# Reading the mutations in a minibinder against an ester cyclase

The target is an ester cyclase from Thermomonosporaceae, possibly a single domain of it.

Target sequence: MAVDGDAADAERLGDLLHDAFNAHDHAAEGVFTPDFRSHPLGTTGPEAVTRAWTALHAVHPEARVVVEDLLVDGDRAAVRTSVHGTGTPEPPTILEIVHTRDGRVAEVWGLTDLTSRTPPR

Starting minibinder: MSKEEIMEEIIKRAVKVGKKRIKEQGYKKDLDVVFAFPAAEPELDFSDLRKKGFTEEELDEITERIARELKKVINQ

Backbone model:
Amino acid sequence: MAVDGDAADAERLGDLLHDAFNAHDHAAEGVFTPDFRSHPLGTTGPEAVTRAWTALHAVHPEARVVVEDLLVDGDRAAVRTSVHGTGTPEPPTILEIVHTRDGRVAEVWGLTDLTSRTPPR
Amino acid sequence: MSKEEIMEEIIKRAVKVGKKRIKEQGYKKDLDVVFAFPAAEPELDFSDLRKKGFTEEELDEITERIARELKKVINQ
């Protein structure tokens, strides 16, 4: 039976993304596919993304990700998140395109806060 | 090399790579530690460290120490 209700699919994906973005340590294996690909990090597999979030939490133990905006189309989503608990007056923003597979995050493209780099050449 | 010596050498090399990334990319915000961290570099092939008997807790310590050093560089 086909899954009915775009609203239910969006809610489920929002929950998955919340878990994915706040996953650190070893809990990430249930959130990401084994062949997960992160284009921003240039990595494959859940371990590299786990290490990157472990690195963030080492410097900001209270950091957490909040899904601010979510547009879902089947197994793909555009998501805007913010990172709270980093001590800045305005939480940094992450913009991402996410693909899911078998109820887990399979691939992500993304940009972080557009003001965090040196001026463009 | 002892486990401690291996750990220190890996941290030193990873921090060197991350400092280079910070300088080249102009990373200035604490979230940027995620991108300065050299997760894809051969120096951080944790499968080899697991074969040498490093625990997940020890691998987390390596990760955390690298991150703290890179935060210092970003905040300078």

Every structure and binding effect described here is computed, and none has been measured.

## Round 1: Phe37Tyr

What does adding a hydroxyl to the ring at position 37, in the binder's second helix, do? Phe37Tyr is favored by the calculation and becomes the parent for the next round.

Both rings lie against Arg51 and Ala55 on a target helix, and the hydroxyl finds no hydrogen bond. The differences appear nearby: binder Val33 gains target Val59 and binder Val34 gains target Ala52, while binder Leu31 trades target Val83 and Pro92 for His60. The helix may sit a little better, but the contacts offer no clear cause.

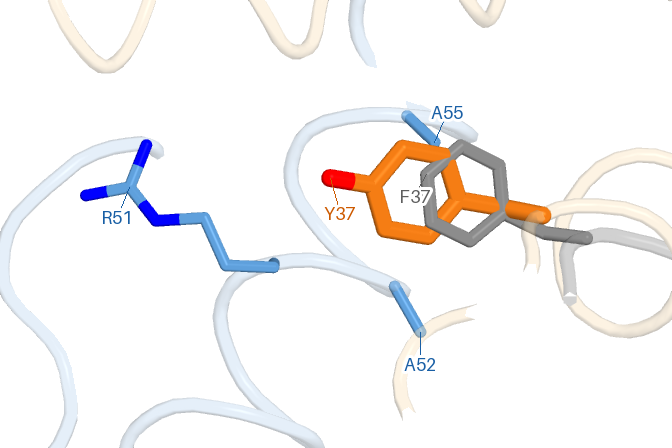
Phe37Tyr beside target Arg51, Ala52 and Ala55, with the old side chain gray, the new one orange and target residues blue. Each close-up shows one of several predicted models, with close polar atoms joined by dashes; a bond that most other predictions lack is treated as absent in the text.

## Round 2: Ala39Gly/Lys71Arg

How does the binder respond to glycine in helix 2 and arginine in helix 4? Ala39Gly/Lys71Arg is predicted to be tolerated, with no real gain, so the parent stays.

Without its methyl group, position 39 only grazes target Ala48. Arg71 rests on target Val59 as the lysine did, plausibly because both have long hydrocarbon stems.

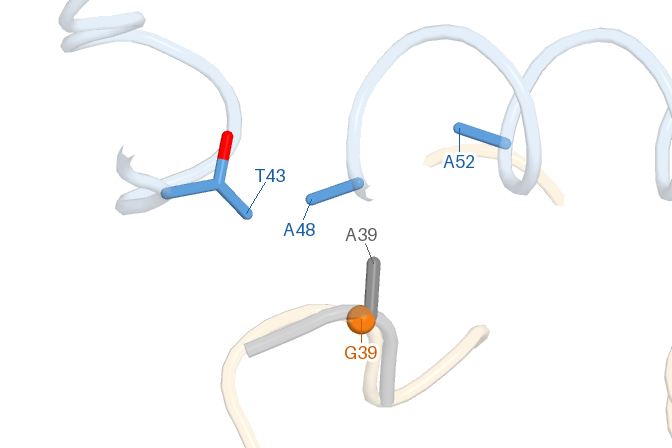
Ala39Gly with target Thr43, Ala48 and Ala52.

## Round 3: Gln25Asp/Thr63Gln

What follows from an acid in helix 1 and a longer polar side chain in helix 4? With Gln25Asp/Thr63Gln, predicted binding is much weaker, and the pair is dropped.

In the parent, Gln25 just brushes the target loop from Ser116 to Thr118, whereas Thr63 fits against target Arg51, Thr54 and Ala55. The variant cannot be placed reliably on the target. Glutamine may be too long for that close fit, though either mutation could be responsible.

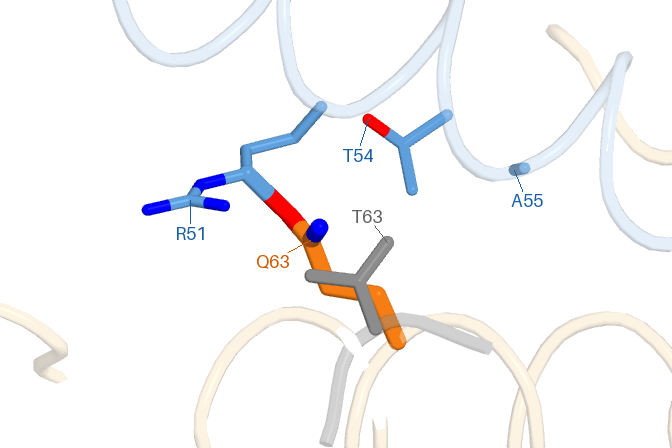
Thr63Gln with target Arg51, Thr54 and Ala55.

## Round 4: Ala39Asp

Can position 39 take a negative charge? Ala39Asp comes out level in the prediction, and the parent is kept.

The alanine touched target Ala48, while the aspartate only skims target Leu41 and Arg117. Elsewhere, gains and losses seem to balance: binder Asp30 hydrogen-bonds to target His60, for example, but binder Phe35 leaves target Pro40. Since glycine was also accepted, position 39 appears undemanding.

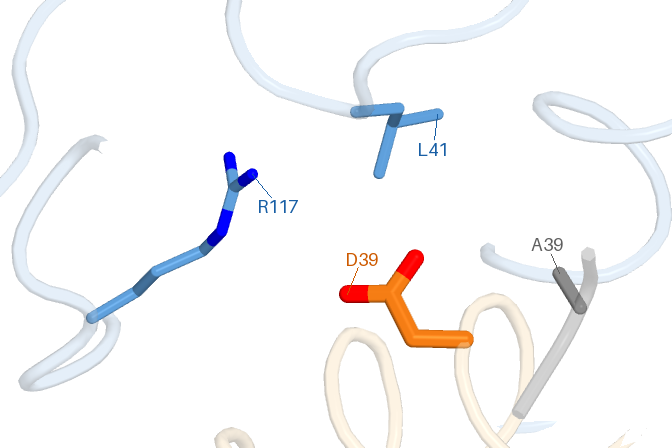
Ala39Asp near target Leu41 and Arg117, with the old binder laid onto the new pose.

## Round 5: Tyr27Phe/Val33Ser

What if a hydroxyl is removed from the binder's loop and another is added in helix 2? Tyr27Phe/Val33Ser is strongly disfavored by the calculation and is discarded.

Tyr27 had only a glancing contact with target Thr115 and Ser116, but Val33 sat on target Leu56 and Val59. No dependable pose emerges for the variant. A small polar serine would cover those greasy side chains poorly, making it the likelier cause, although it was not tested alone.

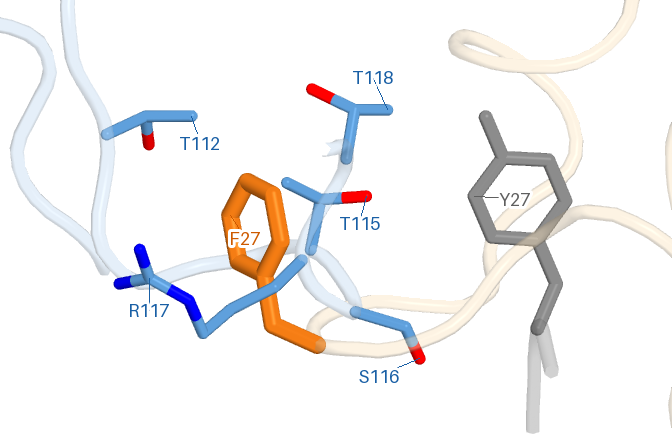
Tyr27Phe near target Thr112 and Thr115 to Thr118, with the variant laid onto the earlier design's pose.

## Round 6: Arg50Phe/Leu59Ile

How do an aromatic ring in helix 3 and a leucine isomer in helix 4 fare? Arg50Phe/Leu59Ile comes out far behind in the prediction, leaving the parent unchanged.

Binder Arg50 formed a salt bridge with target Glu47, despite lying near the like charge of target Arg51. Binder Leu59 made a backbone hydrogen bond to that same Arg51. Neither replacement keeps a stable contact. Phenylalanine cannot pair with a carboxylate, and isoleucine, branched close to the backbone, may disturb its helix. Their shares of the loss are unknown.

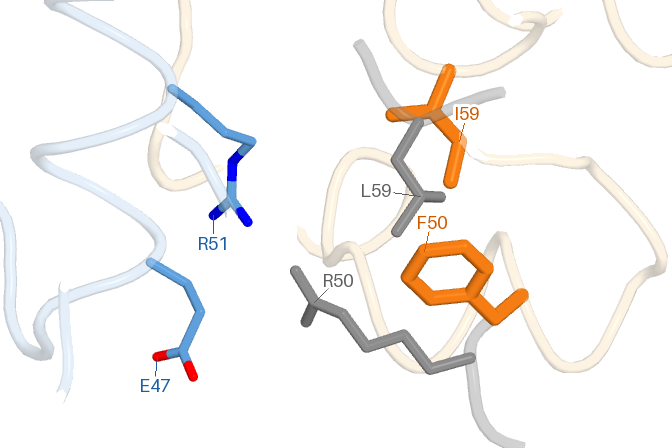
Arg50Phe/Leu59Ile with target Glu47 and Arg51.

## Round 7: Lys28Arg/Asp30Pro

What happens with arginine in the binder's loop and proline at the start of helix 2? Lys28Arg/Asp30Pro is predicted to be advantageous, and both mutations enter the parent.

Lys28 hardly reached target Ser116, whereas Arg28 leans on target Pro119. Asp30 touched target His60, and Pro30 extends that contact to Thr86 and Thr88. Next door, binder Leu31 moves onto the target's hydrophobic Trp53, Val83 and Pro92. Proline suits a helix's first turn, where no backbone NH is needed for helical hydrogen bonds, and its rigidity may help position Leu31. The credit still belongs to the pair.

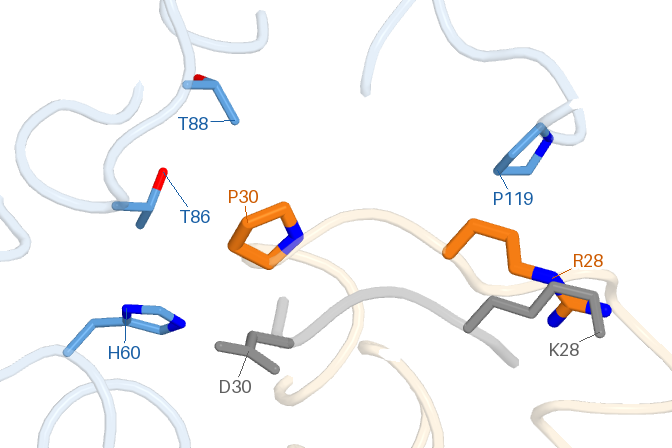
Lys28Arg/Asp30Pro with target His60, Thr86, Thr88 and Pro119.

## Round 8: Phe35Val

Is one hydrophobic side chain interchangeable with another at position 35? Predicted affinity is much lower with Phe35Val, which is not kept.

The phenylalanine reached target Leu41 and Thr112. Valine meets Thr115 and Thr118 instead, and the whole binder shifts, taking its Pro30 off target His60 and Thr88 and its Leu31 off target Trp53. This single mutation suggests that the large ring anchors the pose and that valine is too short to substitute.

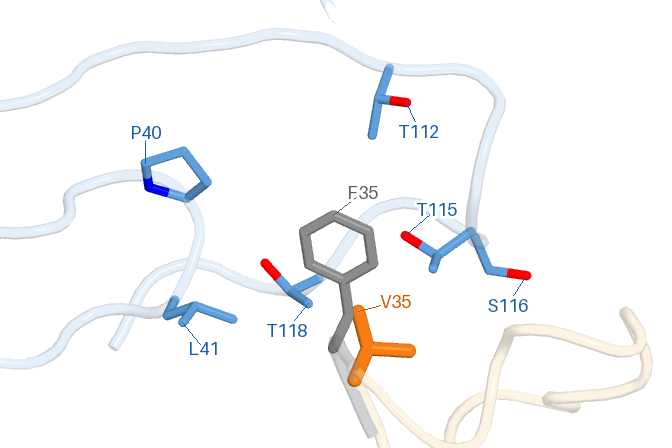
Phe35Val with target Pro40, Leu41, Thr112, Thr115, Ser116 and Thr118.

## Round 9: Leu59Ala/Ala67Met

What comes of shrinking one side chain in helix 4 and enlarging another? Leu59Ala/Ala67Met is predicted to be very damaging, so the parent stands.

In this parent, Leu59 is only lightly in touch with target Arg51, and Ala67 sits against target Ala55. The variant has no trustworthy pose. Facing alanines let helices approach closely, so methionine could wedge them apart. Losing the leucine might also weaken the binder's own fold.

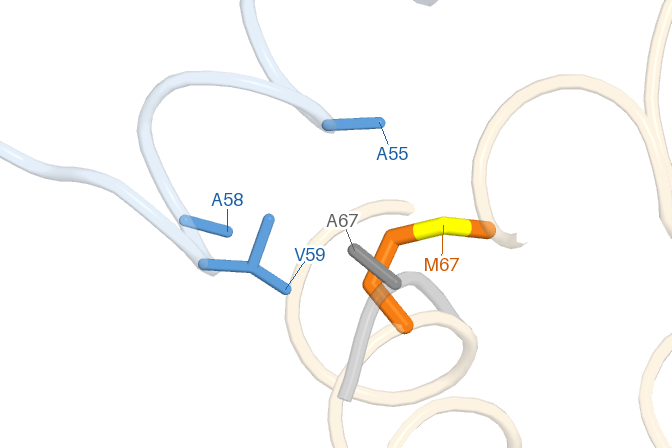
Ala67Met with target Ala55, Ala58 and Val59.

## Round 10: Phe35Pro/Asp48Glu

What about proline within helix 2, together with a longer acid in helix 3? Predicted binding is far weaker for Phe35Pro/Asp48Glu, and neither mutation is retained.

Binder position 48 has no lasting target contact with either acid. Pro35 has none either, giving up the ring's hold on target Leu41 and Thr112, and binder Val33 loses target Ala55 and Val59. Given round 8, removing the ring is the probable cause. Proline this far into a helix may also distort it.

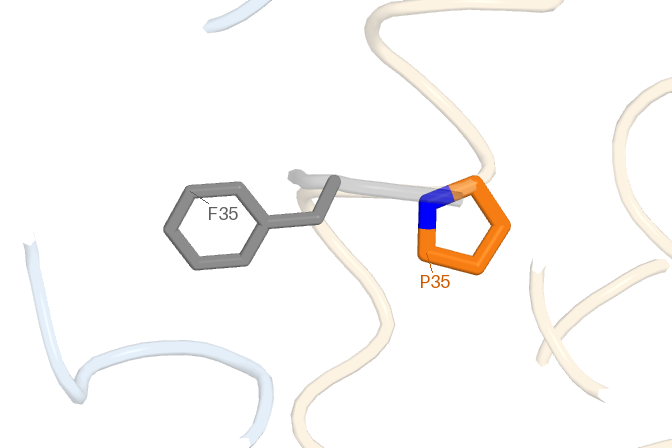
Phe35Pro with the old binder laid onto the new pose and no target residue close enough to be drawn.

## Round 11: Phe46Glu/Thr63Val

What results when a ring in helix 3 becomes an acid and a threonine in helix 4 becomes valine? Phe46Glu/Thr63Val is heavily disfavored by the calculation and is set aside.

Phe46 lay against target Arg51. Glu46 forms a salt bridge with it, but also comes near the negative charge of target Glu47. Val63 keeps the threonine's contacts with target Thr54 and Ala55 and adds Arg51. Repulsion, or the loss of a ring that may support the binder's core, could outweigh these gains, but the two mutations cannot be separated.

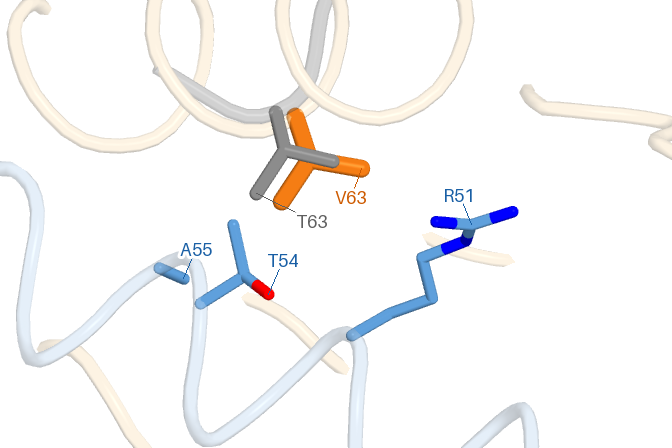
Thr63Val with target Arg51, Thr54 and Ala55.

## Round 12: Pro30Met

How does a long, flexible side chain compare with proline at the head of helix 2? Pro30Met falls far behind in the prediction, and proline stays.

Of proline's target partners, methionine keeps His60 but loses Thr86 and Thr88. Binder Leu31 also comes away from target Trp53, Val83 and Ile94. New contacts with target residues 114 to 116 apparently do not compensate. This supports the idea that proline helps seat its neighbor.

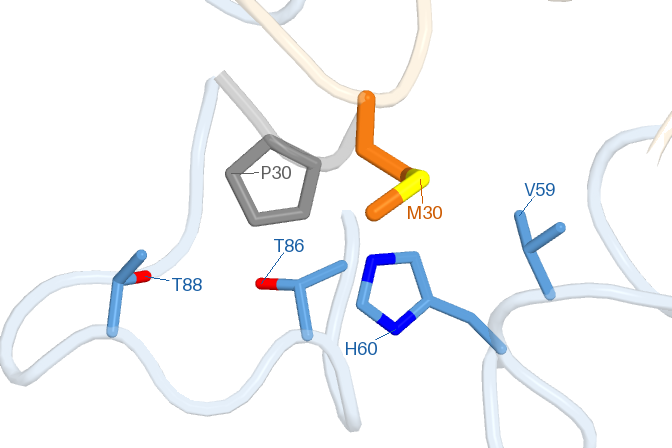
Pro30Met with target Val59, His60, Thr86 and Thr88.

## Round 13: Pro38Ala/Glu41Tyr

What is the effect of alanine and tyrosine toward the far end of helix 2? Predicted affinity is higher with Pro38Ala/Glu41Tyr, which becomes the new parent.

Neither original residue engaged the target consistently. Now Ala38 touches target Leu41, while Tyr41 lies across target Glu47, Ala48 and Arg51 and hydrogen-bonds to Glu47. Binder Lys29 also gains hydrogen bonds to the backbone of target Asp113 and Ser116. Tyrosine offers this charged patch both a flat surface and a hydrogen-bond donor, and removing proline may regularize the helix. Either or both could drive the gain.

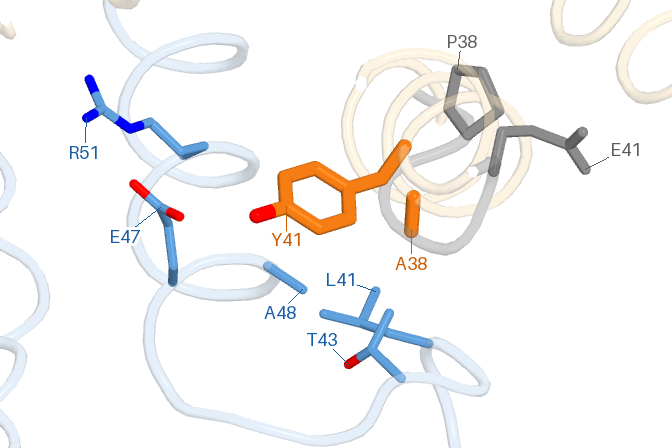
Pro38Ala/Glu41Tyr with target Leu41, Thr43, Glu47, Ala48 and Arg51.

## Round 14: Tyr37Asp

How does an acid compare with the ring at position 37? Tyr37Asp is predicted to be highly damaging and is not carried forward.

Tyrosine covered target Arg51, Ala52 and Ala55. Aspartate makes a salt bridge with Arg51 and still touches Ala55, but Ala52 is lost, and binder Leu31 leaves target Ile94. Since both phenylalanine and tyrosine serve here, broad aromatic packing seems to be worth more than an exposed charge pair.

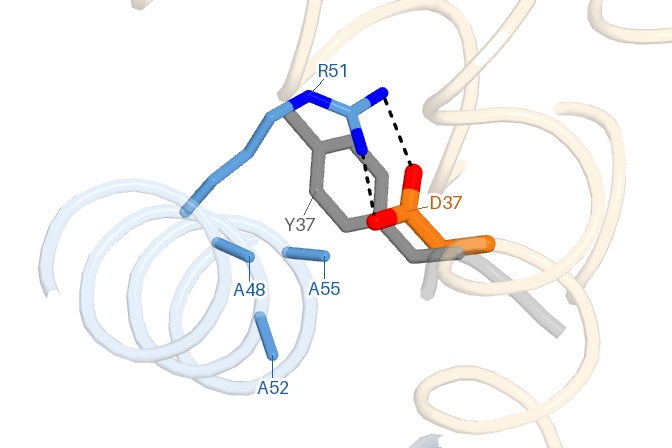
Tyr37Asp with target Ala48, Arg51, Ala52 and Ala55.

## Round 15: Pro30Met/Leu59Gln

What does methionine at position 30 do in this parent, alongside glutamine in helix 4? Pro30Met/Leu59Gln comes out behind in the prediction, so the parent is retained.

Met30 touches target His60, Thr86 and Leu114, but lacks proline's backbone hydrogen bond to His60 and its contact with Thr88. Binder Leu31 again loses target Val83. Gln59 hydrogen-bonds to target Arg51, where leucine simply packed. The setback is smaller than in round 12, but the parent differs too, so glutamine cannot be credited with softening it.

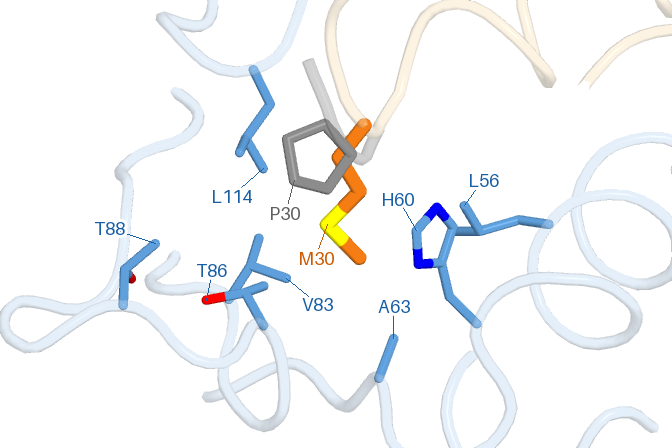
Pro30Met with surrounding target residues, including Leu56, His60, Val83, Thr86, Thr88 and Leu114.

## Round 16: Glu24Asp/Arg50His

What changes with a shorter acid in helix 1 and histidine in helix 3? Predicted binding is about the same for Glu24Asp/Arg50His, and the parent stays.

Position 24 has no regular contact with the target in either form. His50 replaces the salt bridge to target Glu47 with a hydrogen bond and packing, and avoids the like-charge approach to target Arg51. Binder Tyr41 loses its own hydrogen bond to Glu47. Set beside round 6, this suggests that position 50 may need a polar partner for Glu47, though not necessarily arginine.

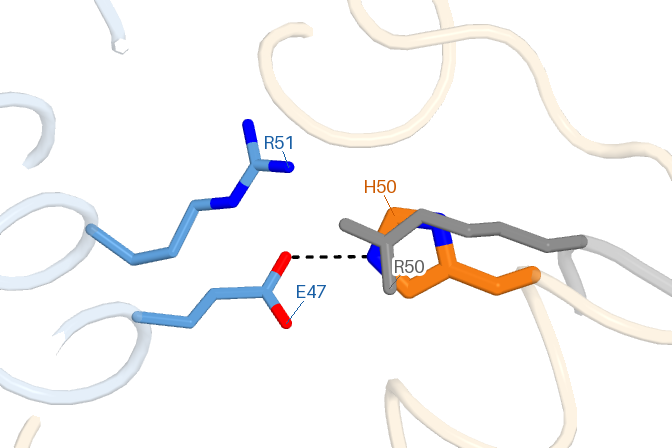
Arg50His with target Glu47 and Arg51.

## The final design

The best design is the parent from round 13, carrying Lys28Arg/Asp30Pro/Phe37Tyr/Pro38Ala/Glu41Tyr. Its predicted binding is much stronger than that of the starting design, and its interface is modelled with confidence.

Final sequence: MSKEEIMEEIIKRAVKVGKKRIKEQGYRKPLDVVFAYAAAYPELDFSDLRKKGFTEEELDEITERIARELKKVINQ

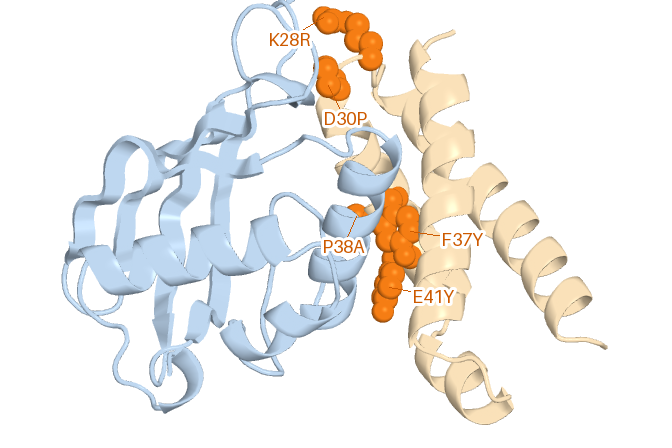
The final complex, with the target pale blue, the binder pale orange and side chains that differ from the start as orange spheres.

## What this target wants from a binder

The predictions favor an interface built on the binder's second helix. Single mutations give the clearest support to proline at 30, beside target His60, Thr86 and Thr88; a large ring at 35, against target Pro40, Leu41 and Thr112; and an aromatic residue at 37, preferably tyrosine, over target Arg51, Ala52 and Ala55. Between them, binder Leu31, Val33 and Val34 cover a hydrophobic surface centered on target Leu56. Arg28 was favored together with Pro30, and Ala38 together with Tyr41, while position 39 is permissive.

With less certainty, since these positions changed only in pairs, the predictions favor a ring at binder position 46, arginine or histidine at 50 facing target Glu47, and compact Thr63 and Ala67 against target Ala55.

They argue against shrinking the rings at 35 and 37, making position 30 flexible and, more tentatively, making 33 polar or crowding helix 4. They also disfavor giving up an aromatic ring for a salt bridge to target Arg51: both variants that made that trade had much weaker predicted binding.